User: The target is RING finger and CHY zinc finger domain-containing protein 1-like.

Target sequence: MGVDYYNVLKVDRNATDDDLKRAYRKLAMKWHPDKNPNNKKEAEANFKQISEAYEASLPFSLFLFDR

Starting nanobody, numbered sequentially rather than by an antibody scheme: EVQLVESGGGLVQPGGSLRLSCAASDYSSGIRRFGWYRQAPGKGREFVAAIPLFTKAKYADSVKGRFTISRDNSKNTVYLQMNSLRAEDTAVYYCAAVEIFNEDKTYWGQGTQVTVSS

Predicted complex (target, then binder):
């Protein structure tokens, strides 16, 4: 069931790998704890959630570093 | 720009163990994903293991059950515990990393030699 990571990353279910990467980068910049010093607990929770969703959305081939 | 320094390689007998370390420095946003690759003489670079920030590590089938990747985020350091070593594990082992905000750039260490020989 992959619906949660599309919703978490705020992308269409037809999103390409590039769409997922861009969405993650946008959300990670928004919620990174260093960028949210006055709301660190919420930012850490959101950052963890979006990071987990992004990693779950990627095929094994994108764990390979040699691109 | 991120710098990666591997250590812990050496000469070991079959069945032995080694623990590799790779320390990251000069990162701006933290490291999202660490990995280990290896390259034997005359072969291409082979994936060994990768560990993302929050989800489960991934392993090549050839090392599952024998190798364990882990990370210490307070030190931005990744480790590879290698147990039950075999001759075919002989290679230069390379650390790789990707920063949180620059997913398209992979940083590589200079490598550390692991030799498994009687």
């Amino acid at each position: 069931m992959g619906v949660d990571y599309y919703n978490v990353l705020k992308v269409d279910r037809n999103a390409t790998d590039d769409d997922l990467k861009r969405a993650y980068r946008k959300l990670a910049m928004k919620w990174h704890p260093d960028k949210n010093p006055n709301n660190k607990k919420e930012a850490e929770a959101n950052f963890k959630q979006i990071s987990e969703a992004y990693e779950a959305s990627l095929p094994f081939s994108l764990f390979l570093f040699d691109r | 720009e991120v710098q990666l320094v591997e250590s812990g390689g050496g000469l070991v007998q079959p069945g032995g163990s080694l623990r590799l370390s790779c320390a990251a420095s000069d990162y701006s946003s933290g490291i999202r994903r660490f990995g280990w690759y290896r390259q034997a003489p005359g072969k291409g670079r082979e994936f060994v293991a990768a560990i993302p920030l929050f989800t489960k590590a991934k392993y090549a089938d050839s090392v599952k059950g024998r190798f364990t990747i882990s990370r210490d985020n307070s030190k931005n350091t990744v480790y590879l515990q290698m147990n039950s070593l075999r001759a075919e594990d002989t290679a230069v082992y390379y650390c790789a990393a990707v920063e949180i905000f620059n997913e398209d750039k992979t940083y590589w260490g200079q490598g550390t030699q692991v030799t498994v020989s009687s």

Reply: All structures and outcomes here are computed predictions, and real binding may differ.

User: What does R33I do in the binder's CDR1?

Reply: Predicted binding is essentially unchanged, and the starting design remains the current lead. Arginine rests against the target's F63 and F65. The isoleucine variant cannot be placed reliably, so whether it replaces that packing is unclear.

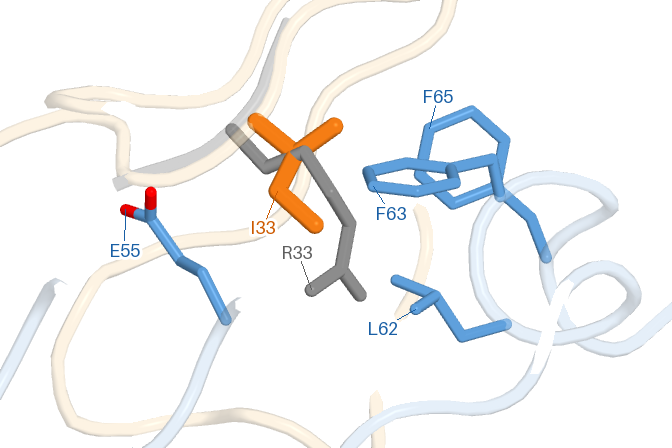
R33I near target E55, L62, F63 and F65, with the old side chain gray, the new one orange and target residues blue. Here and below, any dashes link polar atoms that lie close in one sampled model; the text counts only contacts that most of the models share.

User: What about R32V+F101I?

Reply: The modelled interface improves, making this the current lead. In CDR1, valine keeps arginine's packing on target Y24 but loses Y54 and the salt bridge to E55. In CDR3, isoleucine trades phenylalanine's contacts with target A28, M29 and H32 for a backbone hydrogen bond to R25. These changes do not readily explain the gain, and neither substitution can be credited alone.

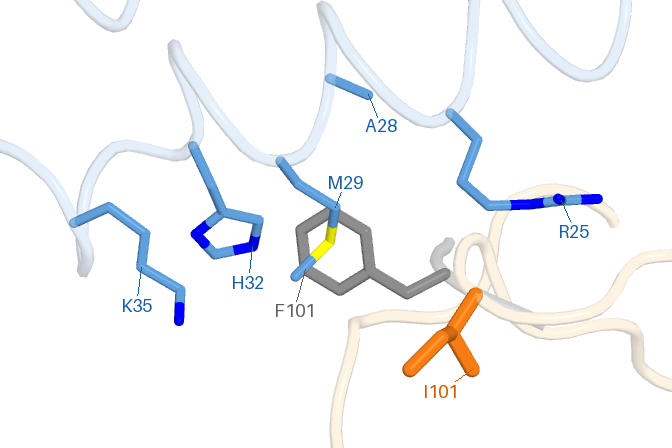
F101I beside target R25, A28, M29, H32 and K35.

User: How does L53A+V98P fare?

Reply: It is predicted to impair binding severely and is dropped. In the current lead, CDR2's L53 touches target F47 and hydrogen-bonds to E55 through its backbone, while CDR3's V98 meets target F65. The variant has no dependable pose, but alanine may remove useful hydrophobic bulk, and proline may distort CDR3.

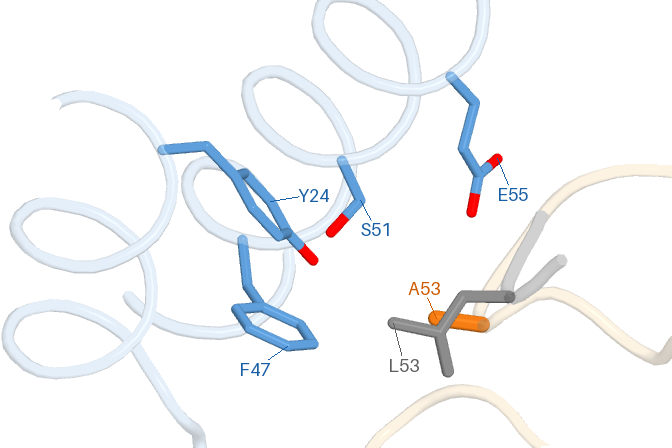
L53A with target Y24, F47, S51 and E55.

User: And R33N+A97Y+I100R?

Reply: This combination is expected to hurt, so the current lead stands. Binder R33 lies against target F65, A97 only grazes it, and I100 covers target A28 and F47. Putting a charge on that nonpolar patch could be costly, though the variant's placement is too uncertain to tell.

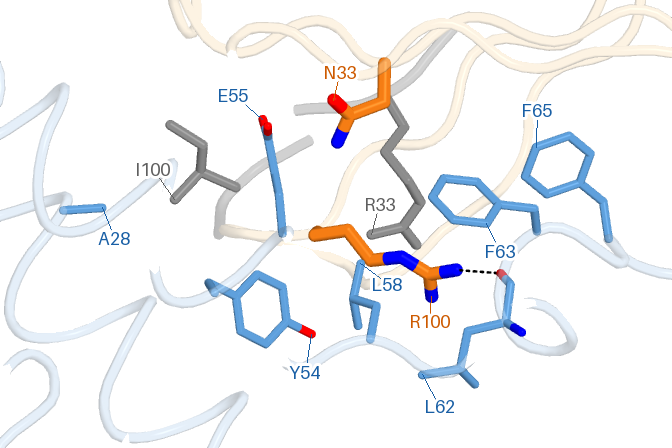
I100R and R33N among target A28, Y54, E55, L58, L62, F63 and F65.

User: What happens with F54Y alone?

Reply: The modelled interface is about as good as before, and the substitution is not kept. Either ring at this CDR2 position lies against target F47, K48, S51 and E52, with a backbone hydrogen bond to E55. The added hydroxyl seems tolerated without finding a partner.

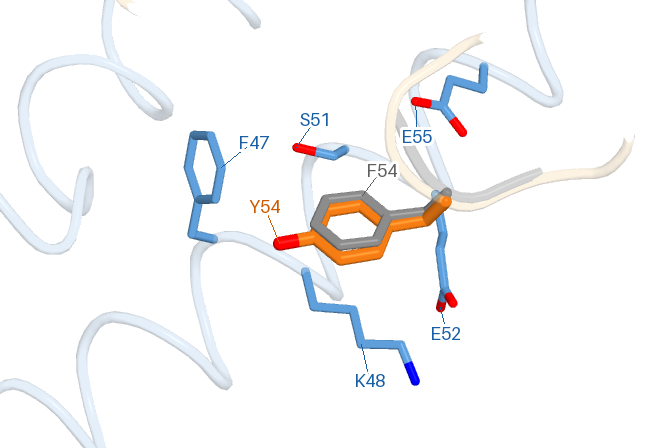
F54Y against target F47, K48, S51, E52 and E55.

User: What comes of P52H+E103V?

Reply: Predicted binding is weaker, and both are discarded. CDR2's P52 nestles against target E55 and F63, and CDR3's E103 hydrogen-bonds to target Y54. Valine cannot make that side-chain bond, and histidine may reshape CDR2, but no trustworthy pose confirms either explanation.

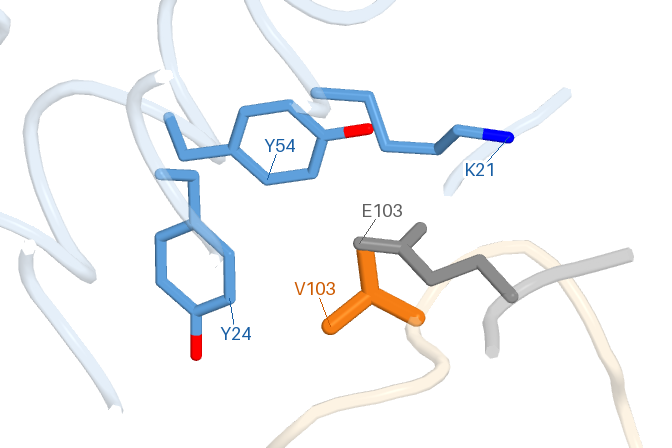
E103V near target K21, Y24 and Y54.

User: How about P52K+A97S+I101Q?

Reply: The modelled interface deteriorates sharply, leaving the current lead in place. The binder gives up the proline against target E55 and F63, the alanine skimming F65, and the isoleucine whose backbone bonds to R25. The new contacts are unresolved. Both variants lacking P52 fare poorly, hinting that its compact, rigid ring matters, although neither isolates it.

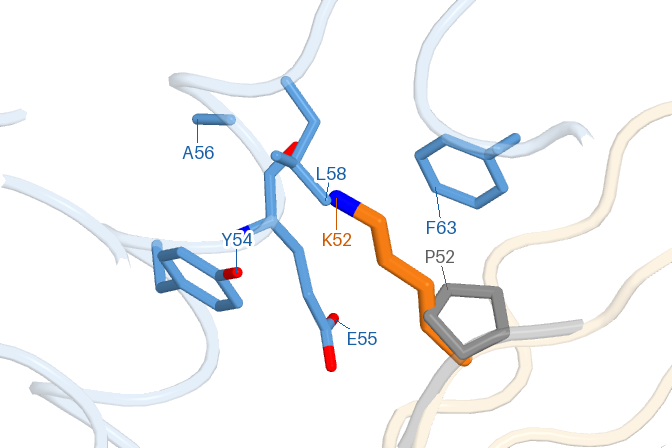
P52K, laid onto the earlier design's pose, with target Y54, E55, A56, L58 and F63.

User: What does F54Y+I101K give?

Reply: The pair is predicted to impair binding and is set aside. Since F54Y alone is neutral, suspicion falls on I101K. Binder I101 bonds through its backbone to target R25, whose positive charge might repel lysine. The variant's pose is too doubtful to show this.

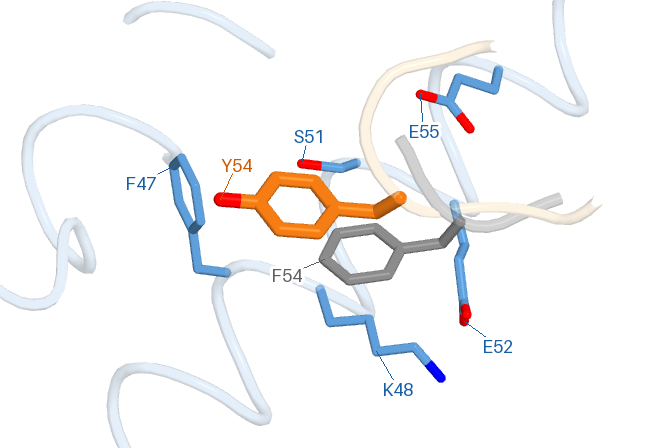
F54Y alongside target F47, K48, S51, E52 and E55.

User: And G35S+Y59L?

Reply: These are expected to hurt badly, and neither is retained. CDR1's G35 just brushes target F65, while CDR2's Y59 has no consistent target contact. With no reliable pose for the variant, contacts cannot explain the drop; the nanobody's own fold may be disturbed.

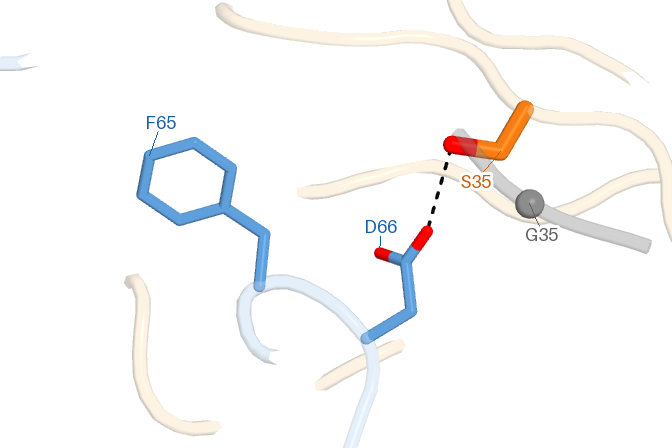
G35S near target F65 and D66.

User: What is the effect of V32I+R33T+K58D?

Reply: Predicted binding weakens, so the current lead holds. Binder V32 touches target Y24, R33 touches F65, and CDR2's K58 lies on F60 and F63. Threonine and aspartate offer less reach toward those rings, a possible cause, but the variant's position is unsettled.

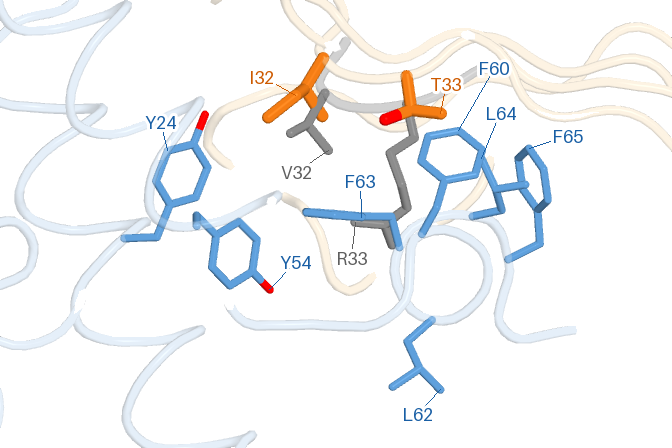
R33T and V32I with target Y24, Y54, F60, L62, F63, L64 and F65.

User: How does V32Q+F54Y turn out?

Reply: The pair is predicted to improve binding and becomes the current lead. Glutamine keeps valine's packing on target Y24 and adds hydrogen bonds to Y24 and E55. Tyrosine preserves phenylalanine's contacts, and binder I101 now also leans on target R25 and M29. Because F54Y alone is neutral, the gain probably comes from glutamine's amide reaching polar partners that valine cannot bond with.

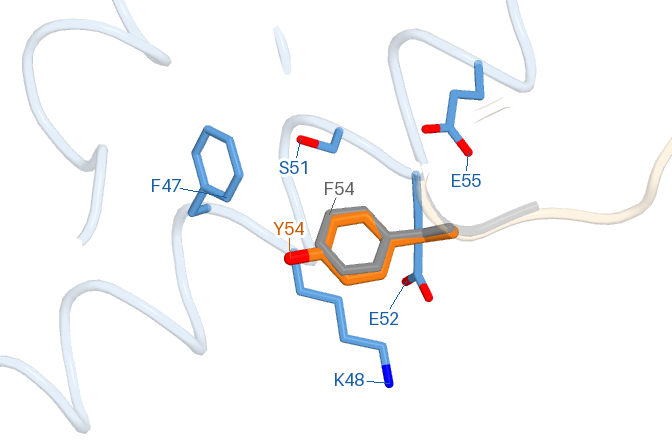
F54Y with target F47, K48, S51, E52 and E55.

User: What about L53Y+T55V in CDR2?

Reply: The modelled interface deteriorates, and the pair is not adopted. Tyrosine keeps leucine's contacts with target F47 and E55. Valine retains the backbone bond to target E55 and picks up F63, but loses threonine's side-chain bond to E55 and its packing on E52. The missing hydroxyl is a plausible cause.

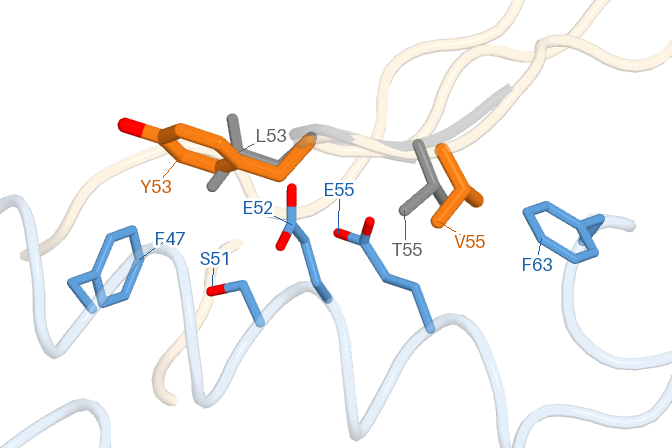
T55V and L53Y beside target F47, S51, E52, E55 and F63.

User: What does K58R do?

Reply: Predicted binding is much stronger, and this is now the current lead. Lysine by this stage scarcely reaches target F60, whereas arginine packs against both F60 and L62, perhaps helped by its longer reach and flat guanidinium group. Binder framework Y37 also gains target F63 and D66, including a hydrogen bond to D66. This apparently outweighs the lost contacts of binder A50 with F63 and A96 with F65, and I101's lost backbone bond to R25.

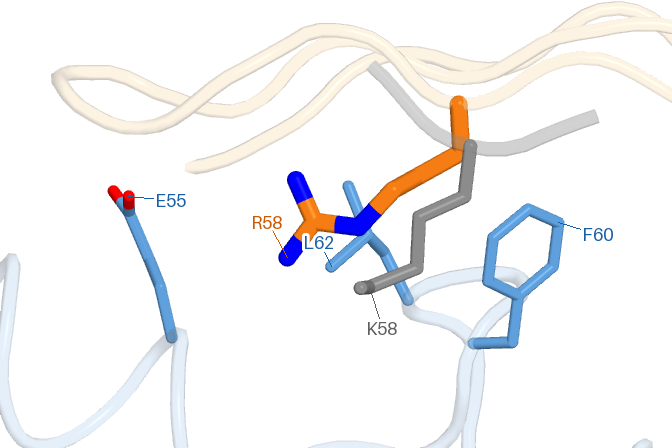
K58R near target E55, F60 and L62.

User: And T55V by itself?

Reply: It is expected to hurt greatly and is rejected. Valine again loses the side-chain bond to target E55 and the contact with E52. The pose shifts: binder Q32 gains target Y54, but R33 leaves L62, and Y37 loses F63 and its bond to D66. Valine nearly matches threonine in shape, so the hydroxyl probably helps anchor CDR2.

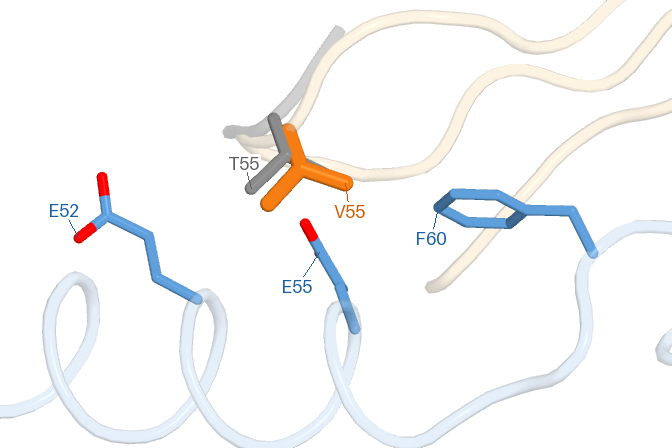
T55V with target E52, E55 and F60.

User: How does E99L+E103P do in CDR3?

Reply: The modelled interface deteriorates markedly, so the current lead is unchanged. Neither residue at binder position 99 contacts the target consistently. Proline keeps target K21 but forfeits glutamate's packing on Y24 and Y54 and its hydrogen bond to Y54. Binder Y37 loses target D66, while R33 and A50 regain F63, and I101 swaps packing on R25 for a backbone bond. Either substitution could be responsible.

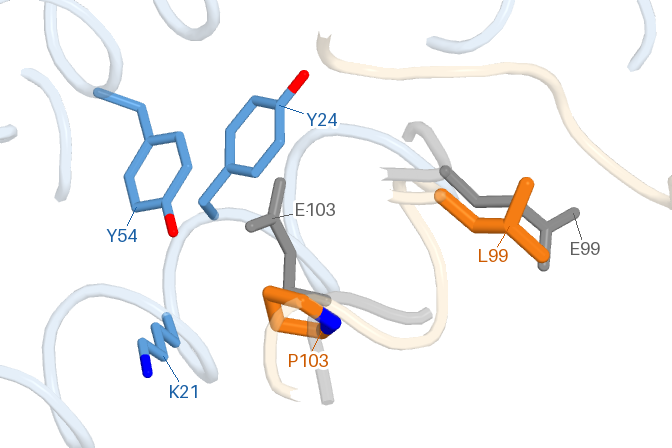
E103P and E99L near target K21, Y24 and Y54.

User: What about G30N+I101F+E103P?

Reply: Together they are expected to help, and they enter the current lead. In CDR1, asparagine hydrogen-bonds to target H32, where glycine had no steady contact. Isoleucine touched target R25 and M29; the larger phenylalanine spreads across A28, M29, H32 and K35, with a backbone bond to R25. Proline gives up target Y24 and Y54 but rests on K21 and R25, and binder T106 loses F65. No substitution earns sole credit, but P103 is evidently tolerable here, so the previous round's drop may reflect E99L or the different neighbors.

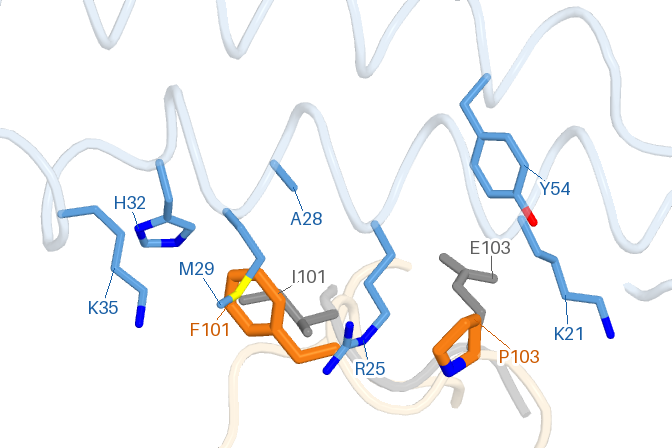
I101F and E103P among target K21, R25, A28, M29, H32, K35 and Y54.

User: Which design is best overall, and what does this target want?

Reply: The best carries G30N+R32Q+F54Y+K58R+E103P relative to the start, with F101 restored. Its modelled interface is confident, and predicted binding is far stronger than the starting design's.

Final sequence: EVQLVESGGGLVQPGGSLRLSCAASDYSSNIQRFGWYRQAPGKGREFVAAIPLYTKARYADSVKGRFTISRDNSKNTVYLQMNSLRAEDTAVYYCAAVEIFNPDKTYWGQGTQVTVSS

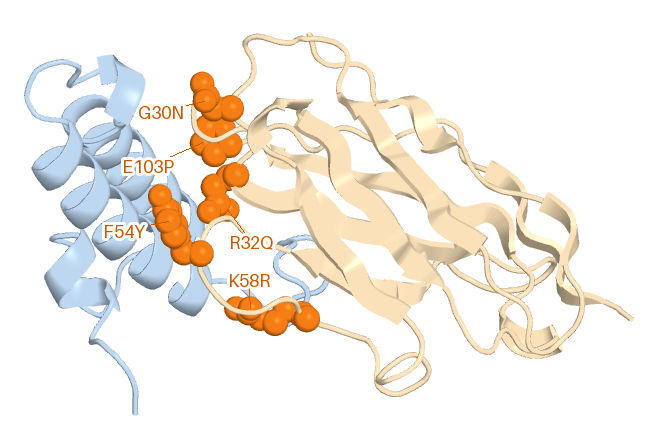
The whole final complex, with the target pale blue, the binder pale orange and side chains that differ from the start as orange spheres.

The predictions favor hydrogen-bond donors around target E55: threonine at binder position 55, glutamine at 32, and the CDR2 backbone. They also favor arginine at 58 against target F60 and L62. Support is clearest for T55 and R58, each compared through a single substitution.

On the target's helices, the favored design places a ring at binder 54, phenylalanine or tyrosine, and nonpolar side chains at 52, 53, 100 and 101. Binder N30 bonds to target H32, and D104 pairs with K21. Binder R33, Y37, F47, V98 and W108 cover the target's hydrophobic tail from L58 to F65.

The predictions argue against valine at binder 55 and probably lysine at 101. More tentatively, since these come only in combinations, avoid replacing P52, shrinking L53, putting a charge at 100, or introducing proline at 98 or aspartate at 58. Changes at G35, Y59 and E99 also warrant caution, despite their slight or absent target contact.